# Side-chain changes in a minibinder for a bacterial HotDog ACOT-type protein

The target is a bacterial HotDog ACOT-type domain-containing protein.

Target sequence: MAELMLPAQANPAGFVHGGELMKMMDNAAGVAAARHSHTNVVTVLVNDIHFMHPVMVGSLVLINAHITYVRRSSMEVRVEVETEHISEEKRVKALTAYYTMVAVDEQGRPVEVPPLTVYTEEEIRLFKEGQERYEARKRQQK

Starting binder sequence: MPDYKVGEELADSMRSMYVSLSYHILPDGYIKINVIPRRDGRYRVVLRYRSQYSDRRIELSLDGVKTLEEVDEKVDEMVDEIKRLISQ

Predicted complex (target, then binder):
């Protein structure tokens, strides 16, 4: 992505480009995935990207990532970006996406990950939803 | 055999599947904000500035902060200090 250069990033209107936010989101997803797998991880796809609110220079950005579903070497991570603009003192949701991460060994080969420990009915529901997304993608590939 | 198991007790700060990262956005880069809970119930606060246009990096840290309210205050102070340092 050679287009991430200075003039666009220094936008006079003071907006942060979505690509810059997605780099921060990828970092958060990678941390969550690596902590679970205890391995290096790689991002293999990003889907269901929703932009809901621009992020301004000078604002606070909170990036929350959590693993929703795992299978074999694959981990799905939901990433949510919130922003707080100085003048409004309100936290708003700015961007959400699902990151699919794969655990790899030192040779880049996929490695199986531990099962996901879930604690609440909501987390069980999210796991089943992630399974449905995974299976829908597999149907499209066959 | 399901790819999940049900946990019996929640350890909020130690659950590996959840990550929160905070950033303060600047015109020329950003400040990454890490708040690390310690075993004694206190906090370590680390701010790392990264310039988007150069190799300039600044790190400030403060250990032993007693409450989350104090963390918020210290983060504000540390952001201001980084801004002063980068403007020089």
């Amino acid at each position: 992505m050679a287009e991430l250069m200075l003039p666009a990033q220094a936008n006079p209107a003071g907006f942060v480009h979505g690509g810059e936010l997605m780099k921060m989101m990828d970092n958060a997803a990678g941390v969550a995935a690596a902590r679970h797998s205890h391995t290096n991880v790689v991002t293999v796809l990003v889907n269901d990207i929703h932009f809901m609110h621009p992020v301004m220079v000078g604002s606070l950005v909170l990036i929350n990532a959590h693993i929703t579903y795992v299978r074999r070497s694959s981990m799905e991570v939901r990433v949510e970006v919130e922003t707080e603009h100085i003048s409004e003192e309100k936290r708003v949701k700015a961007l959400t996406a699902y990151y699919t991460m794969v655990a790899v060994d030192e040779q880049g080969r996929p490695v199986e990950v531990p099962p996901l420990t879930v604690y609440t009915e909501e987390e069980i529901r999210l796991f089943k939803e992630g399974q449905e997304r995974y299976e829908a993608r597999k149907r499209q590939q066959k | 055999m399901p790819d999940y198991k049900v946990g019996e007790e929640l350890a909020d700060s130690m659950r590996s599947m959840y990550v929160s990262l905070s950033y303060h956005i600047l015109p020329d880069g950003y400040i990454k904000i890490n708040v690390i809970p310690r075993r004694d119930g206190r906090y370590r606060v680390v701010l790392r500035y990264r310039s988007q246009y150069s190799d300039r990096r600044i790190e400030l840290s403060l250990d032993g902060v007693k409450t989350l309210e104090e963390v918020d205050e210290k983060v504000d102070e540390m952001v201001d200090e980084i801004k002063r340092l980068i403007s020089q």

However plausible they look, all structures and binding effects described here are computed predictions, not measurements.

## 1. Y23I

Is Y23I good or bad for binding? Bad, by prediction. In the starting design, Tyr23 on the binder's first strand rests against the target's Met24 and Ile63, hydrogen-bonds to Asn27 and pairs its backbone with Val61. With isoleucine, the binder cannot be placed reliably. The shorter, branched side chain may lack the ring's reach. The starting design remains the current lead.

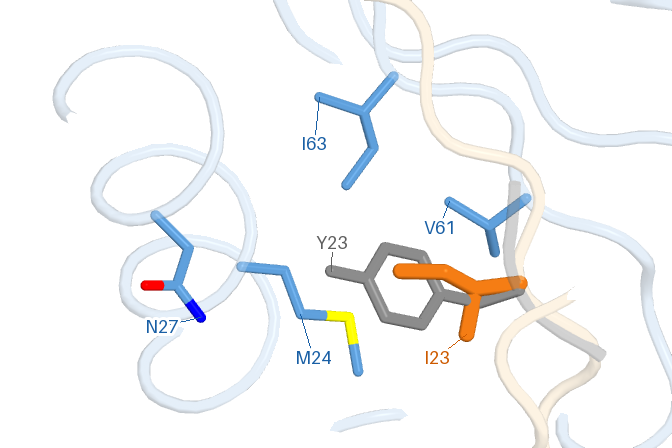
Y23I with target Met24, Asn27, Val61 and Ile63, showing the old side chain in gray, the new one in orange and target residues in blue. Each close-up shows one of several predicted models, with close polar atoms joined by dashes; some don't hold up in repeat predictions, and the text doesn't count them.

## 2. D3R

Does D3R favour binding or disfavour it? It is predicted to favour it. Asp3, in the binder's N-terminal loop, lies against target Val70 and Phe127 and shares a backbone hydrogen bond with Leu116. Arginine sits elsewhere, touching target Leu60, forming a salt bridge with Glu84 and bonding through its backbone to Arg91. The binder's Tyr4 follows, leaving target Val118, Ile124 and Phe127 for Leu60. The gain may owe as much to this relocation as to the charge. This mutant becomes the current lead.

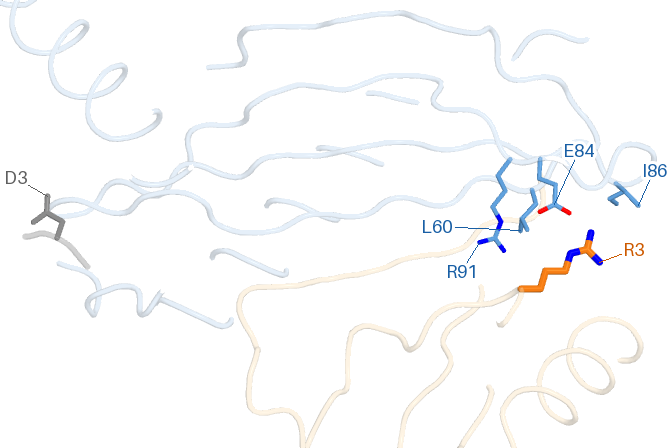
D3R with target Leu60, Glu84, Ile86 and Arg91, the old binder overlaid on the new pose.

## 3. R3Y

True or false: R3Y would boost the binder's affinity? False; predicted affinity goes down. Arg3 holds the binder's loop against target Leu60, Glu84 and Arg91, whereas tyrosine finds no lasting partner. The neutral ring cannot form the salt bridge and apparently offers no packing in exchange. Arg3 stays.

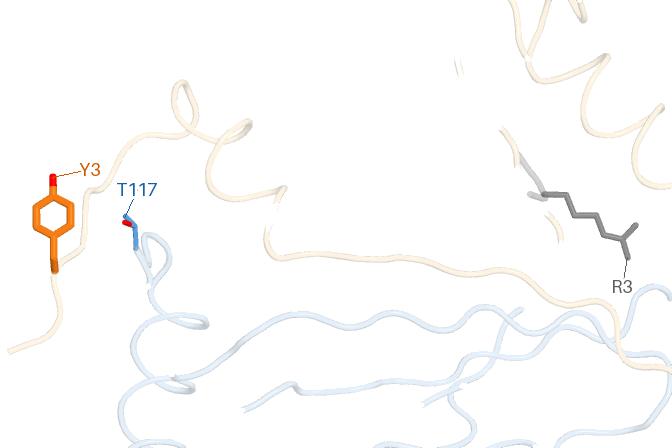
R3Y with target Thr117, the old binder overlaid on the new pose.

## 4. S16Q

Does S16Q improve binding to the target? No, modelled binding gets worse. Ser16, in the loop before the binder's first strand, only grazes target Arg35, and glutamine makes no stable contact. Next door, the binder's Met17 loses its packing and backbone hydrogen bond with target Ile67, which suggests that the longer side chain unsettles the loop. The binder's Glu9 gains a salt bridge with target Arg91 but also approaches the like-charged Glu82. Ser16 is kept.

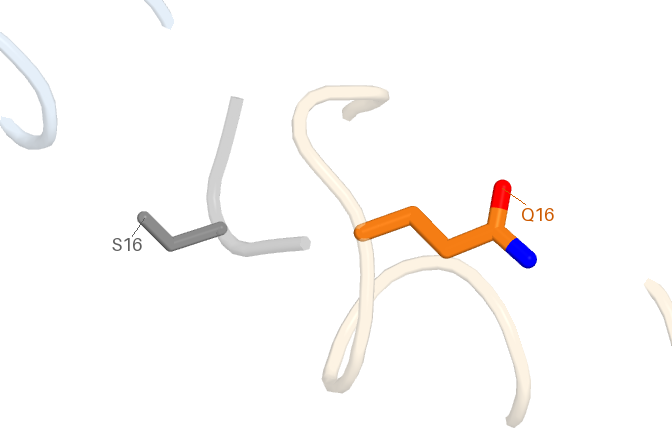
S16Q, the old binder overlaid on the new pose, with no target residue near enough to draw.

## 5. R15F

Is R15F good or bad for binding? It is computed to be bad. Arg15, in the same binder loop, leans on target Tyr119 and forms a salt bridge with Glu123. Phenylalanine keeps neither contact, and the binder's Ile25 also loses touch with target Val57. The site seems to suit a long, flexible side chain with a positive tip. The current lead stands.

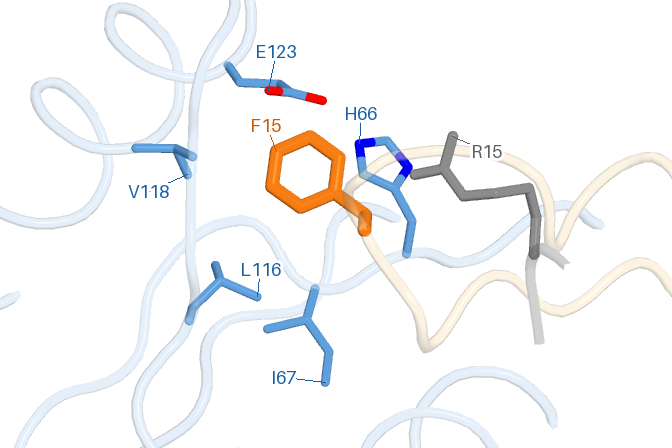
R15F with target His66, Ile67, Leu116, Val118 and Glu123, the old binder overlaid on the new pose.

## 6. Y23T

Does Y23T favour binding or disfavour it? The prediction strongly disfavours it. The binder's Tyr23 covers target Met24 and Ile63 while its backbone pairs with Val61. The threonine mutant has no dependable pose, so its contacts are unknown. Threonine and isoleucine both generally suit strands, so the missing ring is the likelier problem. Tyr23 remains.

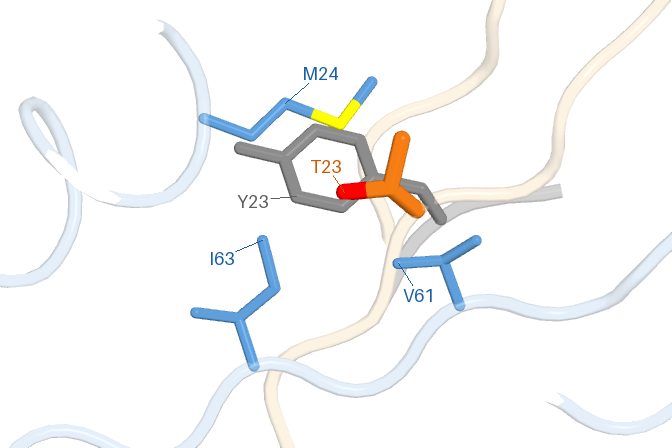
Y23T with target Met24, Val61 and Ile63, the mutant overlaid on the earlier pose.

## 7. S22A and Q52R

True or false: S22A with Q52R would raise affinity? True, predicted affinity rises. On the binder's first strand, position 22 only brushes the target around Val61 and Leu62, as either serine or alanine. In a binder loop, Gln52 hardly reaches target Ala8, but Arg52 lies against Glu20 and forms a salt bridge with it. Meanwhile, the binder's Arg3 loses its bridge to target Glu84. The new charge pair is a plausible cause of the gain, though neither change is tested alone. Both enter the current lead.

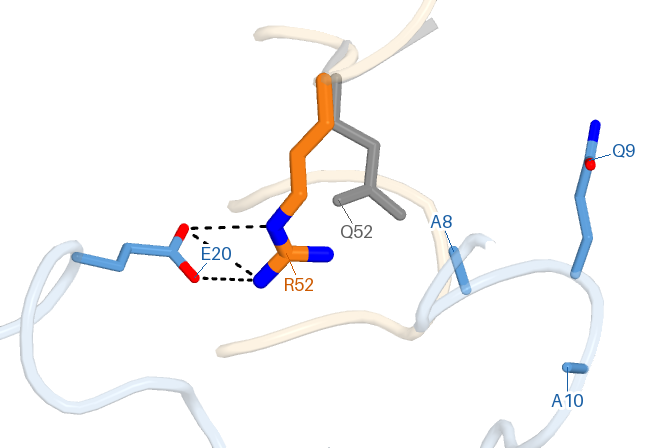
Q52R with target Ala8, Gln9, Ala10 and Glu20.

## 8. R15G and M17L

Do R15G and M17L together improve binding? No, they are expected to weaken it. Glycine gives up the binder's Arg15 contacts with target Tyr119 and Glu123. In the same loop, Met17 nestles against target Ile67 and Leu116 and bonds to the Ile67 backbone, while leucine only skims the surface. The binder's Tyr18 also loses its hydrogen bond to target Glu123. Either change could contribute, and neither is kept.

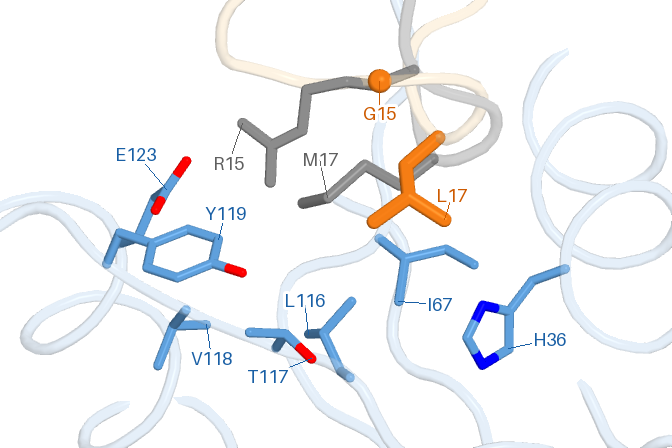
R15G and M17L with target His36, Ile67, Leu116, Thr117, Val118, Tyr119 and Glu123.

## 9. Y30L

Is Y30L good or bad for binding? Neither, in the prediction. Tyr30, on the binder's second strand, touches target Met24, while leucine only just reaches Glu20. The binder's Tyr23 loses a hydrogen bond to target Asn27, and its Arg3 regains the salt bridge with target Glu84. These shifts may cancel, or the ring may simply add little. The current lead keeps Tyr30.

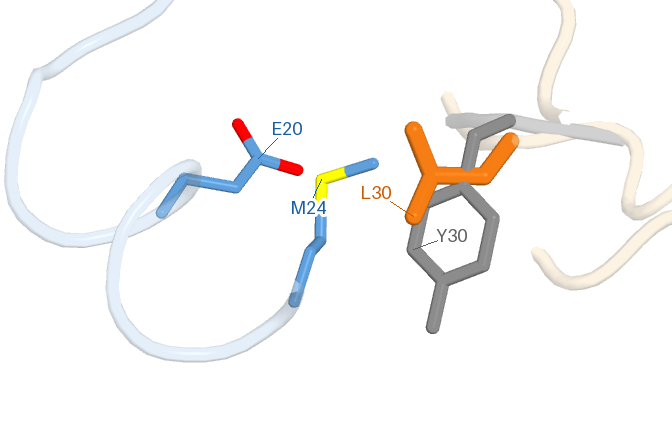
Y30L with target Glu20 and Met24.

## 10. R3I

Does R3I favour binding or disfavour it? Neither, it seems: predicted binding is about level. In the current lead, Arg3 simply rests on target Ile86, and isoleucine does the same, so nonpolar contact appears sufficient in this setting. Elsewhere, the backbones of binder Ser13 and Ser16 gain hydrogen bonds to target Arg35, while binder Met17 lets go of target Ile67. Arg3 is retained.

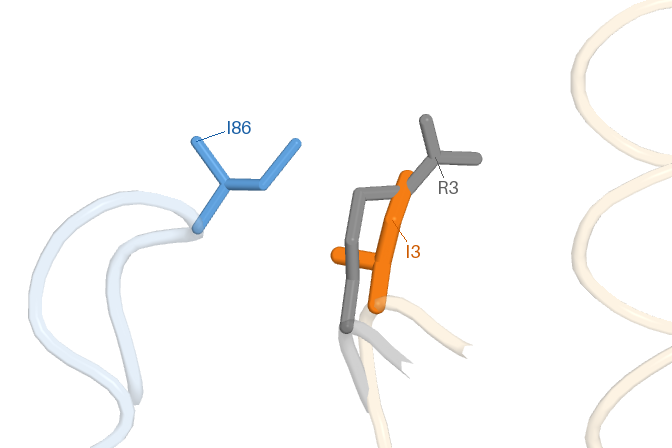
R3I with target Ile86.

## 11. M17I

True or false: M17I would boost affinity? False; computed affinity falls sharply. Met17, just ahead of the binder's first strand, fits against target Ile67 and Leu116 and pairs with the Ile67 backbone. The mutant adopts a different pose, with Ile17 against target Asn64. Isoleucine branches close to the backbone and may not fit where flexible methionine does. Met17 stays.

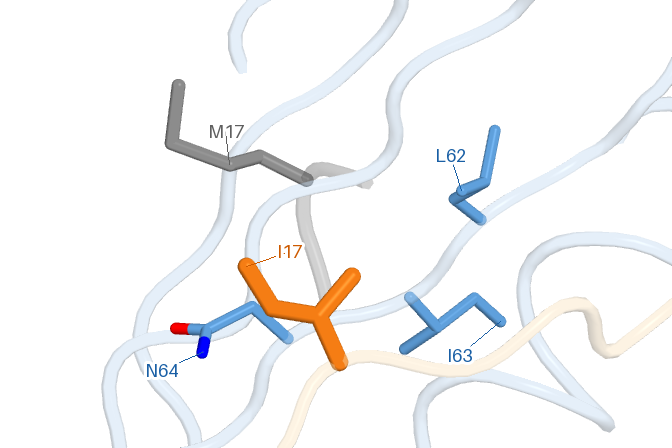
M17I with target Leu62, Ile63 and Asn64, the old binder overlaid on the new pose.

## 12. R15Y

Does R15Y improve binding? No, it makes predicted binding much worse. The binder's Arg15 lies along target Tyr119 and pairs its charge with Glu123, but tyrosine settles on nothing. As with phenylalanine, a ring seems a poor substitute, even with a hydroxyl that could donate a hydrogen bond. The current lead is unchanged.

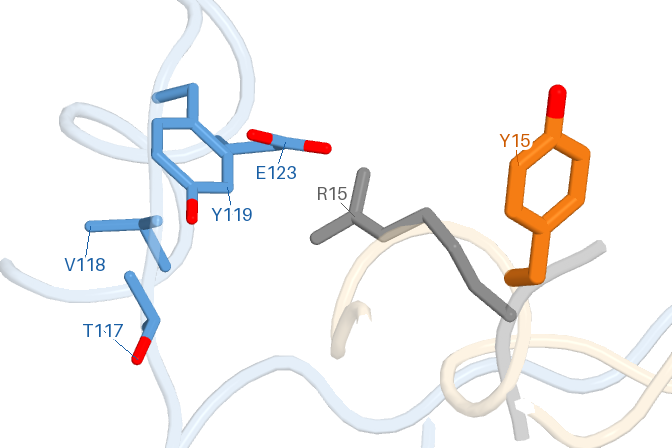
R15Y with target Thr117, Val118, Tyr119 and Glu123.

## 13. S20R

Is S20R good or bad for binding? Good, as modelled. Ser20, on the binder's first strand, hydrogen-bonds to target Asn64, whereas arginine only lightly touches Ile63 and Asn64. The backbones of binder Ser13 and Ser16 gain bonds to target Arg35, but binder Met17 loses its hold on target Ile67 and Leu116. These contacts do not clearly explain the gain. The mutant becomes the current lead.

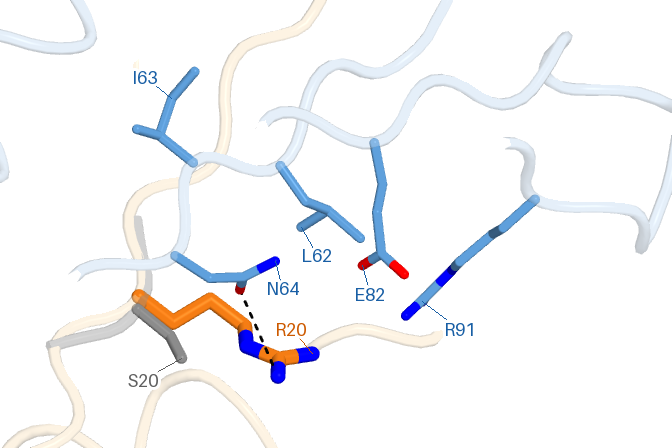
S20R with target Leu62, Ile63, Asn64, Glu82 and Arg91.

## 14. M14S and Y18S

Do M14S and Y18S favour binding or disfavour it? Together they are predicted to disfavour it. Binder loop position 14 only grazes target Arg35, before and after. On the first strand, Tyr18 lies against target His66, and serine trades that for a hydrogen bond to Asn64. The binder's Lys5 also loses its backbone bond to target Arg91. Lost ring packing is a reasonable suspect, but the changes are not separated. Both are dropped.

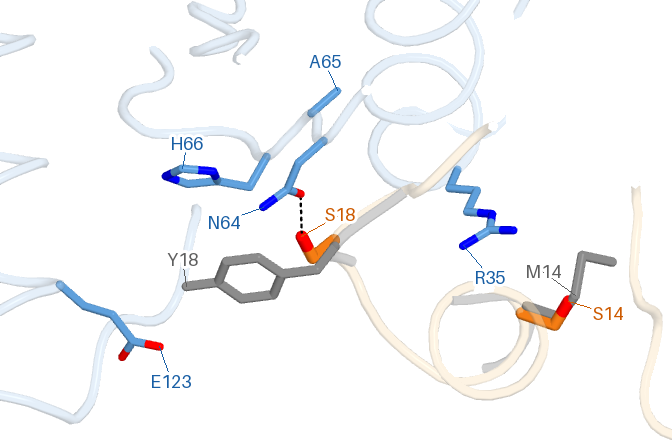
M14S and Y18S with target Arg35, Asn64, Ala65, His66 and Glu123.

## 15. H24A

True or false: H24A would raise affinity? True, modelled affinity goes up. His24, on the binder's first strand, scarcely meets target Gly58 and Ser59, and alanine just brushes Ser59. Farther away, the binder's Arg15 gains a hydrogen bond to the target's Thr117 backbone and recovers its contacts with Tyr119 and Glu123, while binder Ser13 loses its bond to target Arg35. The smaller side chain may help indirectly, by letting the binder settle differently. H24A joins the current lead.

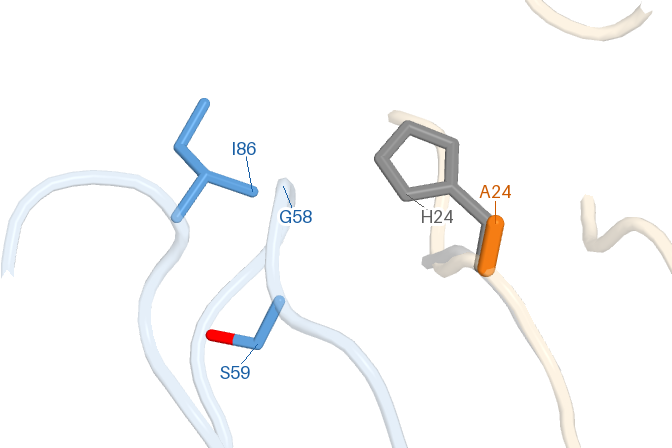
H24A with target Gly58, Ser59 and Ile86.

## 16. Y18E

Does Y18E improve binding? No, binding is expected to worsen. The binder's Tyr18 rests on target His66 and hydrogen-bonds to Glu123, and its backbone bonds to Arg35. Glutamate preserves only the backbone bond. Nearby, binder Arg15 loses target Thr117 and Tyr119, and binder Met17 loses its backbone pairing with target Ile67. Removing the ring and placing a negative charge near target Glu123 probably both hurt. Tyr18 is kept.

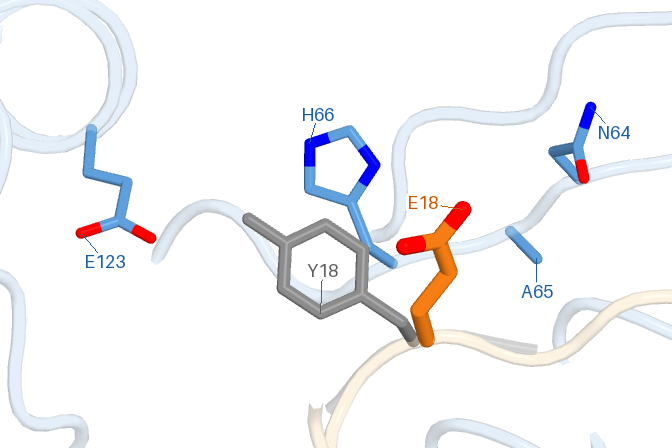
Y18E with target Asn64, Ala65, His66 and Glu123.

## 17. S16F

Is S16F good or bad for binding? Very bad, by prediction. The binder's Ser16 now sits against target Arg35 and bonds to it through the backbone. Phenylalanine holds no lasting contact, and binder Arg15 loses its bond to target Thr117, although binder Tyr53 picks up target Leu6. Together with S16Q, this suggests that the loop needs a small residue here. Ser16 remains.

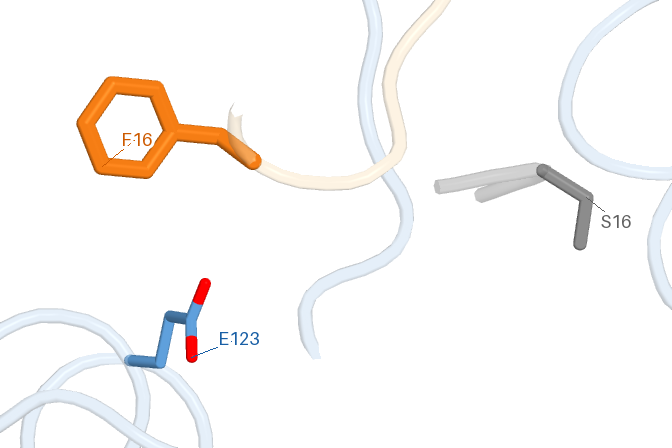
S16F with target Glu123, the old binder overlaid on the new pose.

## 18. R15G

Does R15G alone favour binding or disfavour it? It heavily disfavours computed binding. The binder's Arg15 engages target Thr117, Tyr119 and Glu123, and glycine has no side chain to replace it. Binder Met17 also loses its packing against target Ile67. New contacts from binder Leu21 to target Asn27 and from binder Tyr53 to target Gln9 apparently cannot compensate. The current lead stands.

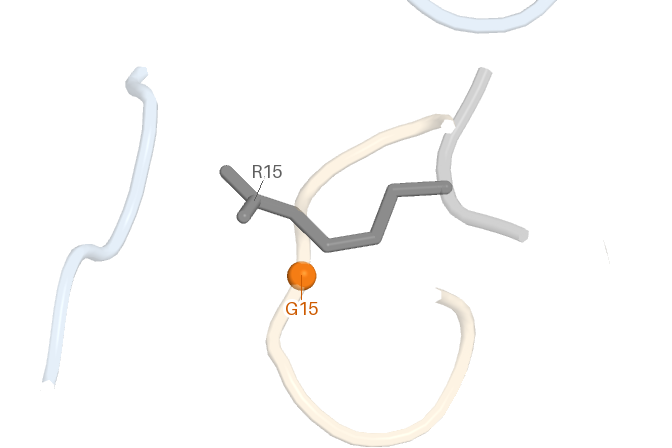
R15G, the old binder overlaid on the new pose, with no target residue near enough to draw.

## 19. R15M

True or false: R15M would boost affinity? False; predicted affinity drops steeply, and the mutant has no trustworthy placement on the target. Methionine is long and flexible like the binder's Arg15, but lacks the charged group that bonds to target Glu123 and Thr117. Length alone therefore seems insufficient. Arg15 stays.

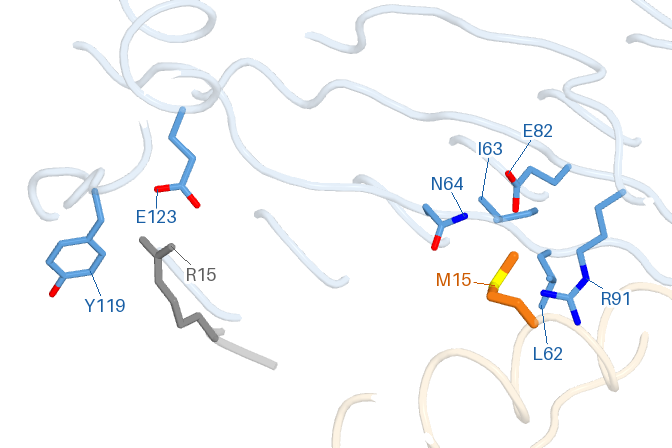
R15M with target Leu62, Ile63, Asn64, Glu82, Arg91, Tyr119 and Glu123, the mutant overlaid on the earlier pose.

## What does this target want from a binder?

The best design overall is mutant 15, which carries D3R, S20R, S22A, H24A and Q52R. It has a confidently modelled interface and is predicted to bind far better than the starting design.

Final binder sequence: MPRYKVGEELADSMRSMYVRLAYAILPDGYIKINVIPRRDGRYRVVLRYRSRYSDRRIELSLDGVKTLEEVDEKVDEMVDEIKRLISQ

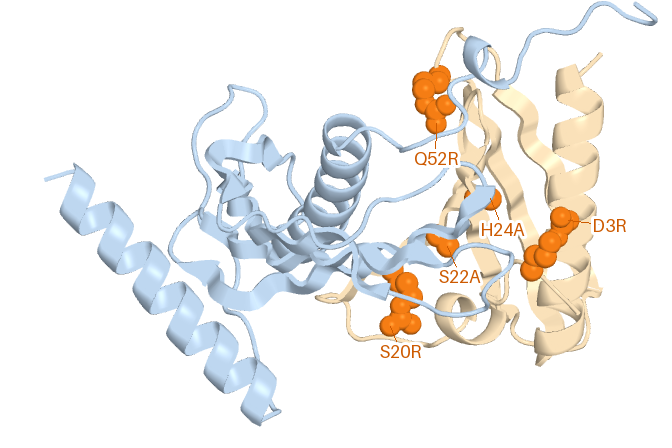
The final complex, with the target in pale blue, the binder in pale orange and side chains that differ from the start as orange spheres.

The predictions favour a binder that pairs along a target strand. The backbones of binder Met17, Val19, Leu21, Tyr23 and Ile25 bond to the target from Ile67 back to Gly58, while their side chains cover mostly nonpolar surface. Of these, only positions 17 and 23 are varied, and they prefer flexible methionine and aromatic tyrosine respectively. Tyrosine is also favoured at binder position 18, against target His66 and Glu123.

In the preceding binder loop, the predictions favour arginine at 15, facing target Tyr119 and Glu123, over every replacement tried, and a small serine at 16 beside target Arg35. Binder Arg52 complements target Glu20, though its benefit is seen only together with Ala22. Arginine at binder position 20, which hydrogen-bonds to target Asn64 in the final model, and alanine at 24 are favoured for less clear reasons. Position 3 accepts arginine or isoleucine against target Ile86, and position 30 accepts tyrosine or leucine.

On the binder, the predictions argue against aspartate or tyrosine at 3, uncharged residues at 15, larger side chains at 16, isoleucine at 17, glutamate at 18 and short, branched side chains at 23.